# Side-chain changes in a minibinder against a predicted ester cyclase

The starting design was a 93-residue minibinder, and the target was a predicted ester cyclase from Pseudomonadota.

Target sequence: MPALAARNLQPPDAGKIKEVYAPNVQWHGPLMKELYGTASVTHQTLALIGMIPDGAWLPQHICSNPCDEGGTKVAVRWIIEGHHLGYGELGKPTGERLFVMGMSHYHIINGKIVDEWVIYDHLALLAQIKLGQMEEA

Starting binder: SFFFFFFFFFFDLEGYSDDFKDYYKDYGVFEMKQFDLYFALRAGASKEVLEEKLNSLKDQFNFLKKKHPKLFEEFKDEPLIALNYLIEMYKRQ

Structure prediction before any mutation:
Amino acid sequence: MPALAARNLQPPDAGKIKEVYAPNVQWHGPLMKELYGTASVTHQTLALIGMIPDGAWLPQHICSNPCDEGGTKVAVRWIIEGHHLGYGELGKPTGERLFVMGMSHYHIINGKIVDEWVIYDHLALLAQIKLGQMEEA
Amino acid sequence: SFFFFFFFFFFDLEGYSDDFKDYYKDYGVFEMKQFDLYFALRAGASKEVLEEKLNSLKDQFNFLKKKHPKLFEEFKDEPLIALNYLIEMYKRQ
Repeated sequence: MPALAARNLQPPDAGKIKEVYAPNVQWHGPLMKELYGTASVTHQTLALIGMIPDGAWLPQHICSNPCDEGGTKVAVRWIIEGHHLGYGELGKPTGERLFVMGMSHYHIINGKIVDEWVIYDHLALLAQIKLGQMEEA
Repeated sequence: SFFFFFFFFFFDLEGYSDDFKDYYKDYGVFEMKQFDLYFALRAGASKEVLEEKLNSLKDQFNFLKKKHPKLFEEFKDEPLIALNYLIEMYKRQ
């Protein structure tokens, strides 16, 4: 089982980014965000851990196919669960419980991620922070 | 984009107002148009095709504002960032 797909107890280990990602990795995320290289991916990973320190990344379905252009393509449908406990791009911590569904596509060459696409339900995330569960308003 | 339809079927909207459920659906249309334009830009589509898709995205942004003024004001920052990014990408064609 690919190590990228089996992480379900802790946020990604930022110290392992250089072991998992190619030095020239291209990363594509929501809101048209694009990152290049392991330093940028590391900084984003640390920011995520800072906002959701009890976050658990829970892969739900994983599939992979060999790629005719070389390497392997891996698709993961996942959930992140945790609480909004730290400062960051989501503002002051609200304490709200977070349940975020997303998908990631990886292109892996020689055991390293060279290309990654991430999408997640951004409006649902913001609604959980700003509106809570409605029943607690 | 196909990915937004997937989230729509799996995000639990129970406990949210009918107004928010409507907004969630209309926001999903905006995200589909956002990705539609983005992928057309990456594919090097003609200026005519790109302009049509950009106008469609702008129309949906304004539709969110007109139909859902309170929810739009609460959740506008992120779609505005994406819209402005795509406008700049279009200008650089």

The binder's N-terminal phenylalanines lay across target strand residues, including Met101, Met103 and Ile119. Its second and fourth helices met the target helix bearing Leu123, Leu126, Ala127 and Leu131, and also reached target Met32. Binder Tyr24 hydrogen-bonded to target Asp121, and binder Glu74 made a backbone hydrogen bond with target Lys130.

All structures here are computed, so read every binding effect as a prediction, not a measurement. Each variant was built on the running best and compared with it.

## 1. F11Y/E74Y

F11Y/E74Y brought a large predicted loss in affinity. Binder Phe11 had rested on target Ala124, and Glu74 against target Lys130. The variant could not be placed reliably, so its contacts were unknown. Adding a hydroxyl at a nonpolar contact or removing a negative charge beside a lysine could each have hurt.

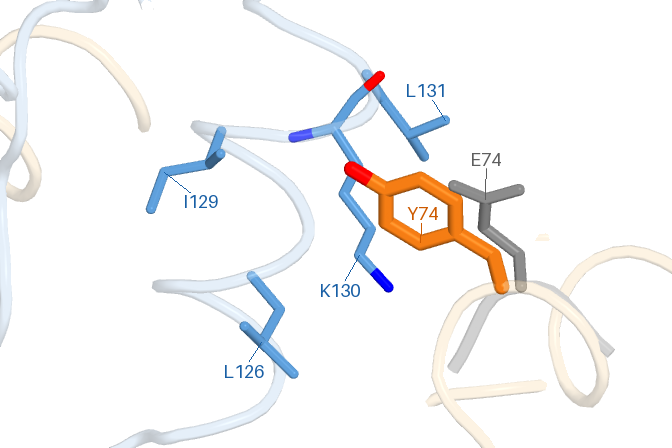
E74Y overlaid on the earlier pose near target Leu126, Lys130 and Leu131, with the old side chain gray, the new one orange and target residues blue. Only one of the repeated predictions is pictured each time, with dashes for its possible hydrogen bonds; the text follows the consensus of the predictions, so the two can differ.

## 2. F75Y

With F75Y, modeled binding deteriorated versus the running best. Binder Phe75 had nestled among target Leu123, Leu126, Ala127, Lys130 and Leu131, and the tyrosine version had no trustworthy pose. Since only a hydroxyl was added, this mostly greasy site probably lacked either room or a hydrogen-bond partner for it.

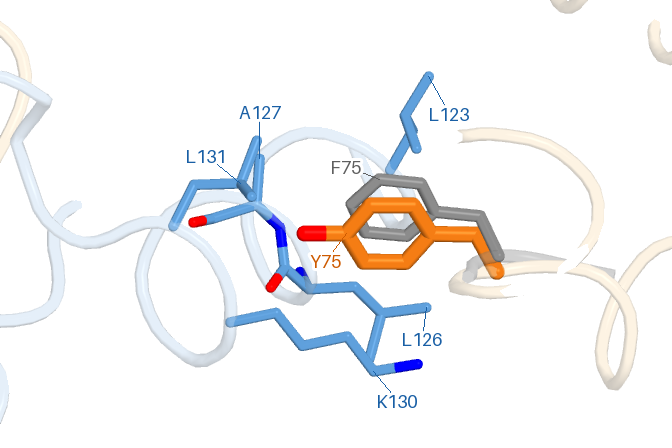
F75Y overlaid on the earlier pose, with target Leu123, Leu126, Ala127, Lys130 and Leu131.

## 3. F3M/F11Y

F3M/F11Y was predicted to bind far more loosely than the running best. Binder Phe3 had covered target Met103 and Ile119, while Phe11 touched target Ala124. Methionine is hydrophobic too, but trades a rigid ring for a flexible chain. No dependable pose emerged. F11Y had now appeared in both unfavorable pairs, making it a suspect, though it was never tested alone.

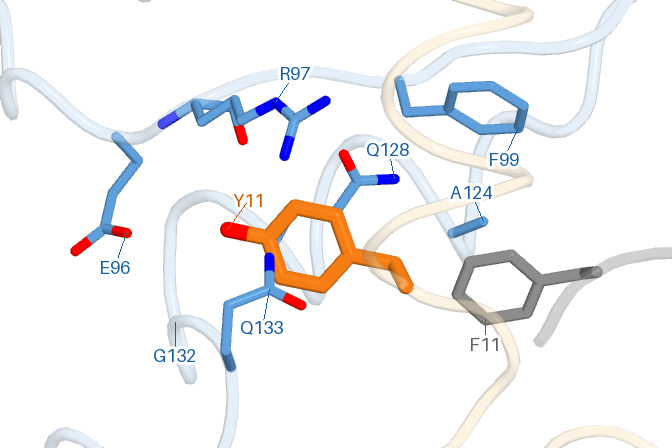
F11Y overlaid on the earlier pose, near target Phe99, Ala124 and Gln128.

## 4. F7P/E78I

F7P/E78I gave a predicted gain in affinity and became the running best. Binder Phe7 had spanned target Met101, Gly102 and Ile119 through Asp121, whereas Pro7 touched Met103 and Ile119. The binder's N-terminus rearranged: Phe9 took over the patch Phe7 had occupied, Phe2 reached target Cys63 and Ala75, and Phe3, Phe6 and Phe10 each gave up an old contact.

In binder helix 4, Glu78 had sat against target Leu31, His122 and Leu126, while Ile78 met His122, Leu123 and Leu126. A hydrocarbon plausibly suited those leucines better than a carboxylate, but either change could have driven the gain.

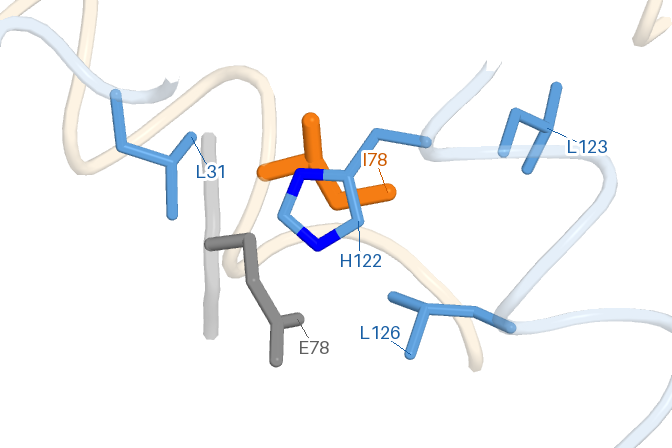
E78I beside target Leu31, His122, Leu123 and Leu126.

## 5. F3K/F9S

F3K/F9S weakened computed binding relative to the running best. Binder Phe3 had by now moved to target His105, and Phe9 covered the patch around target Met101 and Ile119. Neither Lys3 nor Ser9 held a lasting contact, and binder Phe2 left target Cys63. Replacing both rings with polar groups probably sacrificed buried nonpolar surface.

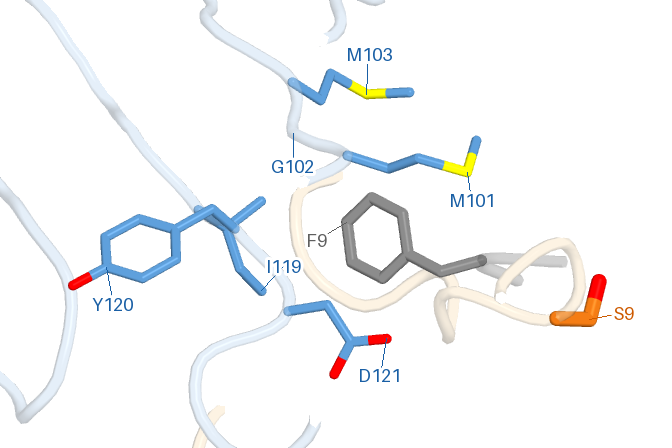
F9S with target Met101, Gly102, Met103, Ile119, Tyr120 and Asp121.

## 6. P7N/F11L

P7N/F11L was expected to be a much looser binder than the running best. Binder Pro7 had touched target Met103 and Ile119, and Phe11 had reached target Met101, Ala124 and Gln128. The new placement was too uncertain to read. Asparagine may have relaxed a backbone shape imposed by proline, and leucine offers less surface than phenylalanine.

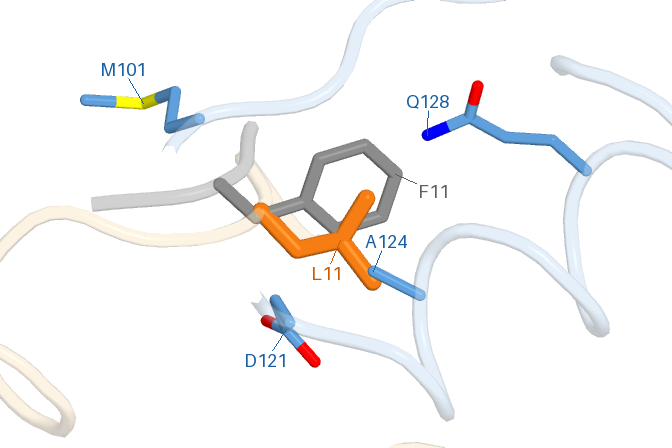
F11L near target Met101, Asp121, Ala124 and Gln128.

## 7. F35Y/Y85R

F35Y/Y85R raised predicted affinity, and both changes were carried forward. In binder helix 2, Tyr35 kept phenylalanine's contact with target Ile119 and added Met32. In helix 4, Arg85 kept tyrosine's contact with target Met32, added Lys33 and hydrogen-bonded to the backbone of Leu31. Arginine can pack with its long stem while its tip donates hydrogen bonds, which may have helped, though the changes were not separated.

Elsewhere, binder Phe5 gained target Ile119 and binder Ala82 gained target Leu31, while binder Phe2 lost target Cys63 and Ala75.

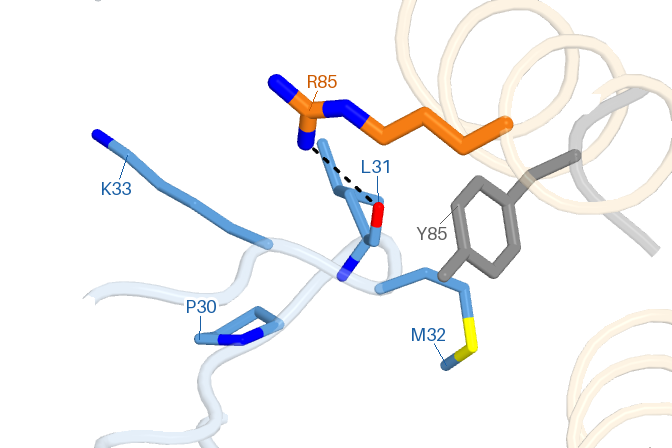
Y85R alongside target Pro30, Leu31, Met32 and Lys33.

## 8. M89R

With M89R, modeled binding held steady, and the change was not kept. Binder Met89, in helix 4, had no persistent partner. Arg89 formed a salt bridge with target Glu34, and binder Phe2 picked up target His105. The ion pair may have earned little because charged groups give up favorable interactions with water to meet.

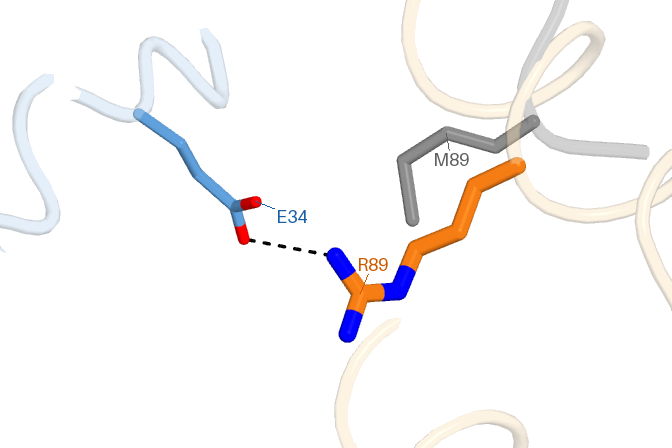
M89R next to target Glu34.

## 9. Y38K/I81L

Y38K/I81L was predicted to bind far more weakly than the running best. Binder Tyr38 had lain against target Met32 and Trp117 while hydrogen-bonding to Glu34, and binder Ile81 had touched target Leu31. No credible pose was found. Lysine could in principle pair with Glu34 but lacks tyrosine's flat packing face. The altered branching at position 81 may also have mattered.

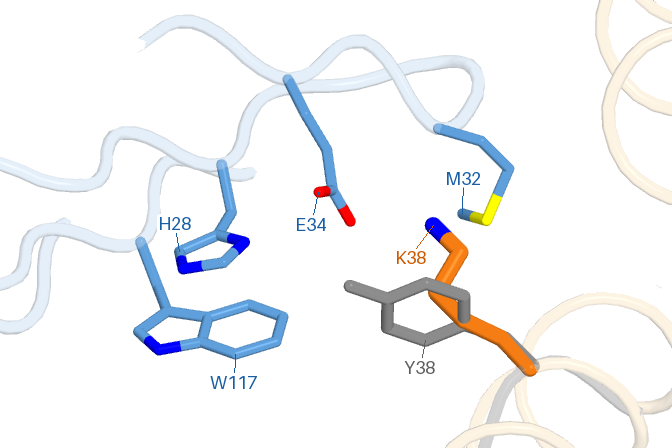
Y38K overlaid on the earlier pose, with target His28, Met32, Glu34 and Trp117.

## 10. F20K

F20K alone caused a large predicted loss in affinity. Binder Phe20, in helix 2, had covered target Leu123, Ala127 and Leu131. Lys20 found no stable contact, and the binder adopted a different pose. Burying a charge on this nonpolar face was probably too costly to preserve the original arrangement.

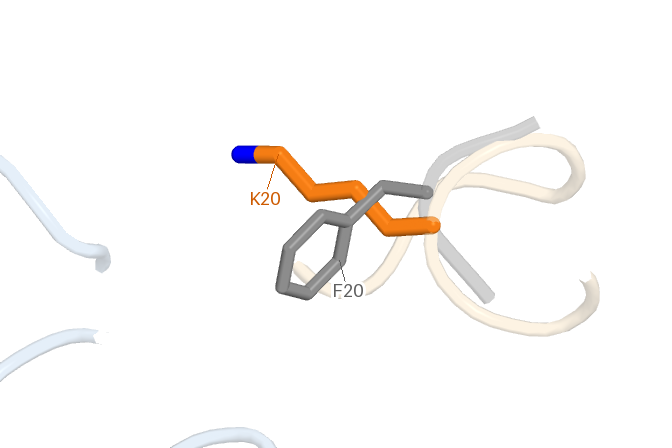
F20K with the old binder overlaid on the new pose and no target residue close enough to draw.

## 11. F11D/Y38T

Computed binding deteriorated sharply with F11D/Y38T. Binder Phe11 had contacted target Ala124 and Gln128, and Tyr38 had linked target Met32, Trp117 and Glu34. The variant had no reliable placement. Aspartate may have been repelled by nearby target Asp121, while threonine kept a hydroxyl but probably lacked tyrosine's reach.

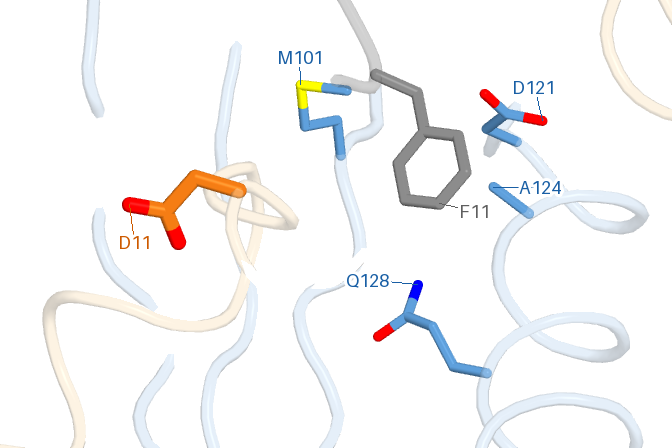
F11D overlaid on the earlier pose, near target Met101, Asp121, Ala124 and Gln128.

## 12. F9Y/F11L

F9Y/F11L was predicted to be looser than the running best. In the binder's loop, Tyr9 retained target Tyr120 and Asp121 but lost Met101, Gly102 and Ile119. Leu11 retained target Ala124 but lost Gln128. Both changes were conservative, yet each residue covered less of the target, suggesting that shape mattered here as well as hydrophobicity.

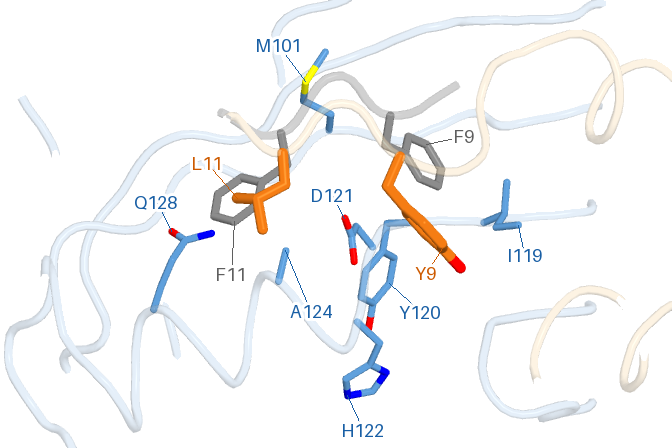
F9Y/F11L with target Met101, Ile119, Tyr120, Asp121, Ala124 and Gln128.

## 13. P79A

P79A produced a predicted gain in affinity and became the running best. Neither residue at binder position 79 made steady contact with the target. Elsewhere, binder Phe2, Phe6 and Met89 gained target His105, Ile119 and Glu34, respectively. Local contacts did not explain the result. Alanine restores a backbone NH and favors helices, so it may have steadied helix 4.

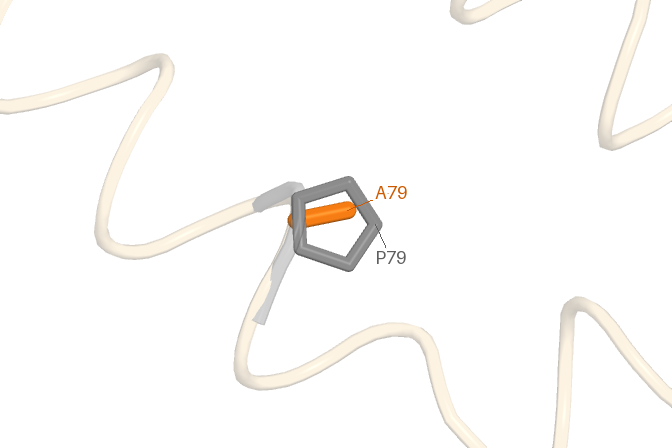
P79A, with no target residue close enough to draw.

## 14. I78G

With I78G, modeled binding fell far below the running best. Binder Ile78 had sat among target Leu31, Leu123 and Leu126, and the glycine version could not be positioned with confidence. Removing the side chain likely left a cavity and loosened the helix. Even the original glutamate had supplied some packing here.

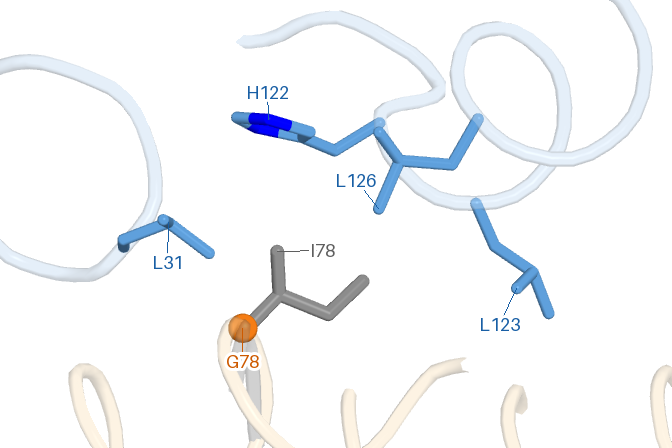
I78G overlaid on the earlier pose, with target Leu31, His122, Leu123 and Leu126.

## 15. Y24M/Y27H

Y24M/Y27H was expected to bind much less tightly than the running best. Both tyrosines, on binder helix 2, had leaned on target Leu123, and Tyr24 had hydrogen-bonded to target Asp121. The resulting pose was unreliable. Methionine cannot donate that bond, and histidine is smaller and more polar than tyrosine, so either could have contributed.

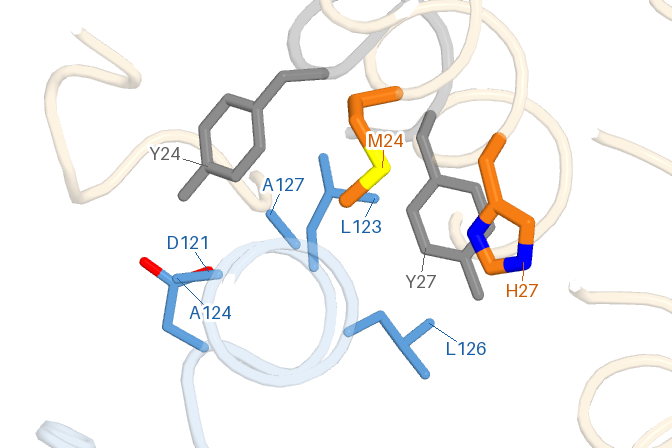
Y24M/Y27H overlaid on the earlier pose, near target Asp121, Leu123 and Ala127.

## 16. Q34D/E74Q

Q34D/E74Q lowered predicted affinity. Binder Asp34 still touched target Met32, as glutamine had. Binder Gln74 kept the backbone hydrogen bond with target Lys130 but lost the packing and salt bridge that Glu74 made in the running best. Binder Phe39 and Arg42 also left target Trp117. The missing charge pair was a plausible cause, but the effect of Q34D could not be separated.

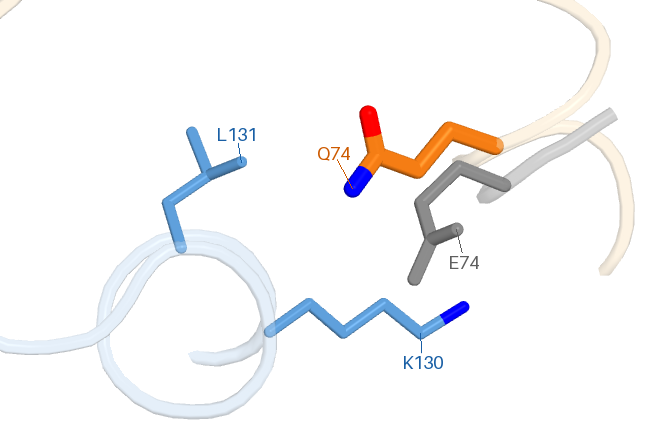
E74Q beside target Lys130 and Leu131.

## What this target wants from a binder

The best design overall was variant 13, carrying F7P/F35Y/E78I/P79A/Y85R. It had a confidently modeled interface and was predicted to bind far better than the start.

Final binder: SFFFFFPFFFFDLEGYSDDFKDYYKDYGVFEMKQYDLYFALRAGASKEVLEEKLNSLKDQFNFLKKKHPKLFEEFKDIALIALNRLIEMYKRQ

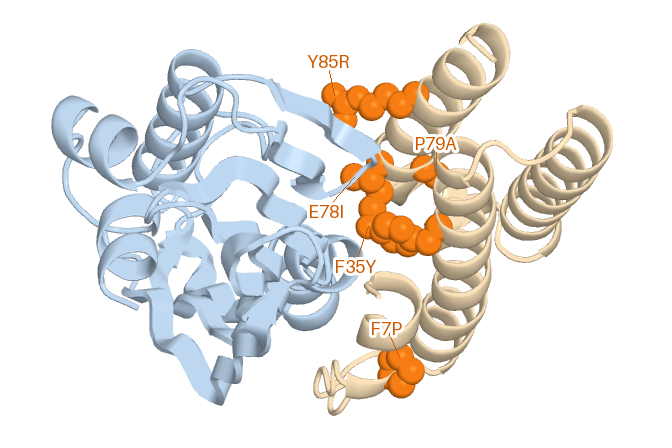
The final complex, with the target pale blue, the binder pale orange and side chains that differ from the start as orange spheres.

Above all, the predictions favored nonpolar coverage of the target helix from Leu123 to Leu131. Single changes supported phenylalanine at binder positions 20 and 75, and isoleucine over glycine at 78. Alanine was preferred to proline at neighboring position 79.

Evidence from paired changes was less direct. It favored binder Phe9 over the target's Met101/Ile119 patch and Phe11 against target Ala124 and Gln128. Around target Leu31, Met32 and Trp117, it favored binder Tyr35, Tyr38 and Arg85, and beside target Leu123, binder Tyr24 and Tyr27. The retained polar groups mostly had specific partners: binder Tyr24 with target Asp121, Tyr38 with target His28 and Glu34, Glu74 with target Lys130, and Arg85 with the target Leu31 backbone.

The predictions argued against putting a charge or hydroxyl into the leucine-rich face, shrinking well-packed side chains, or assuming that an extra salt bridge would tighten binding.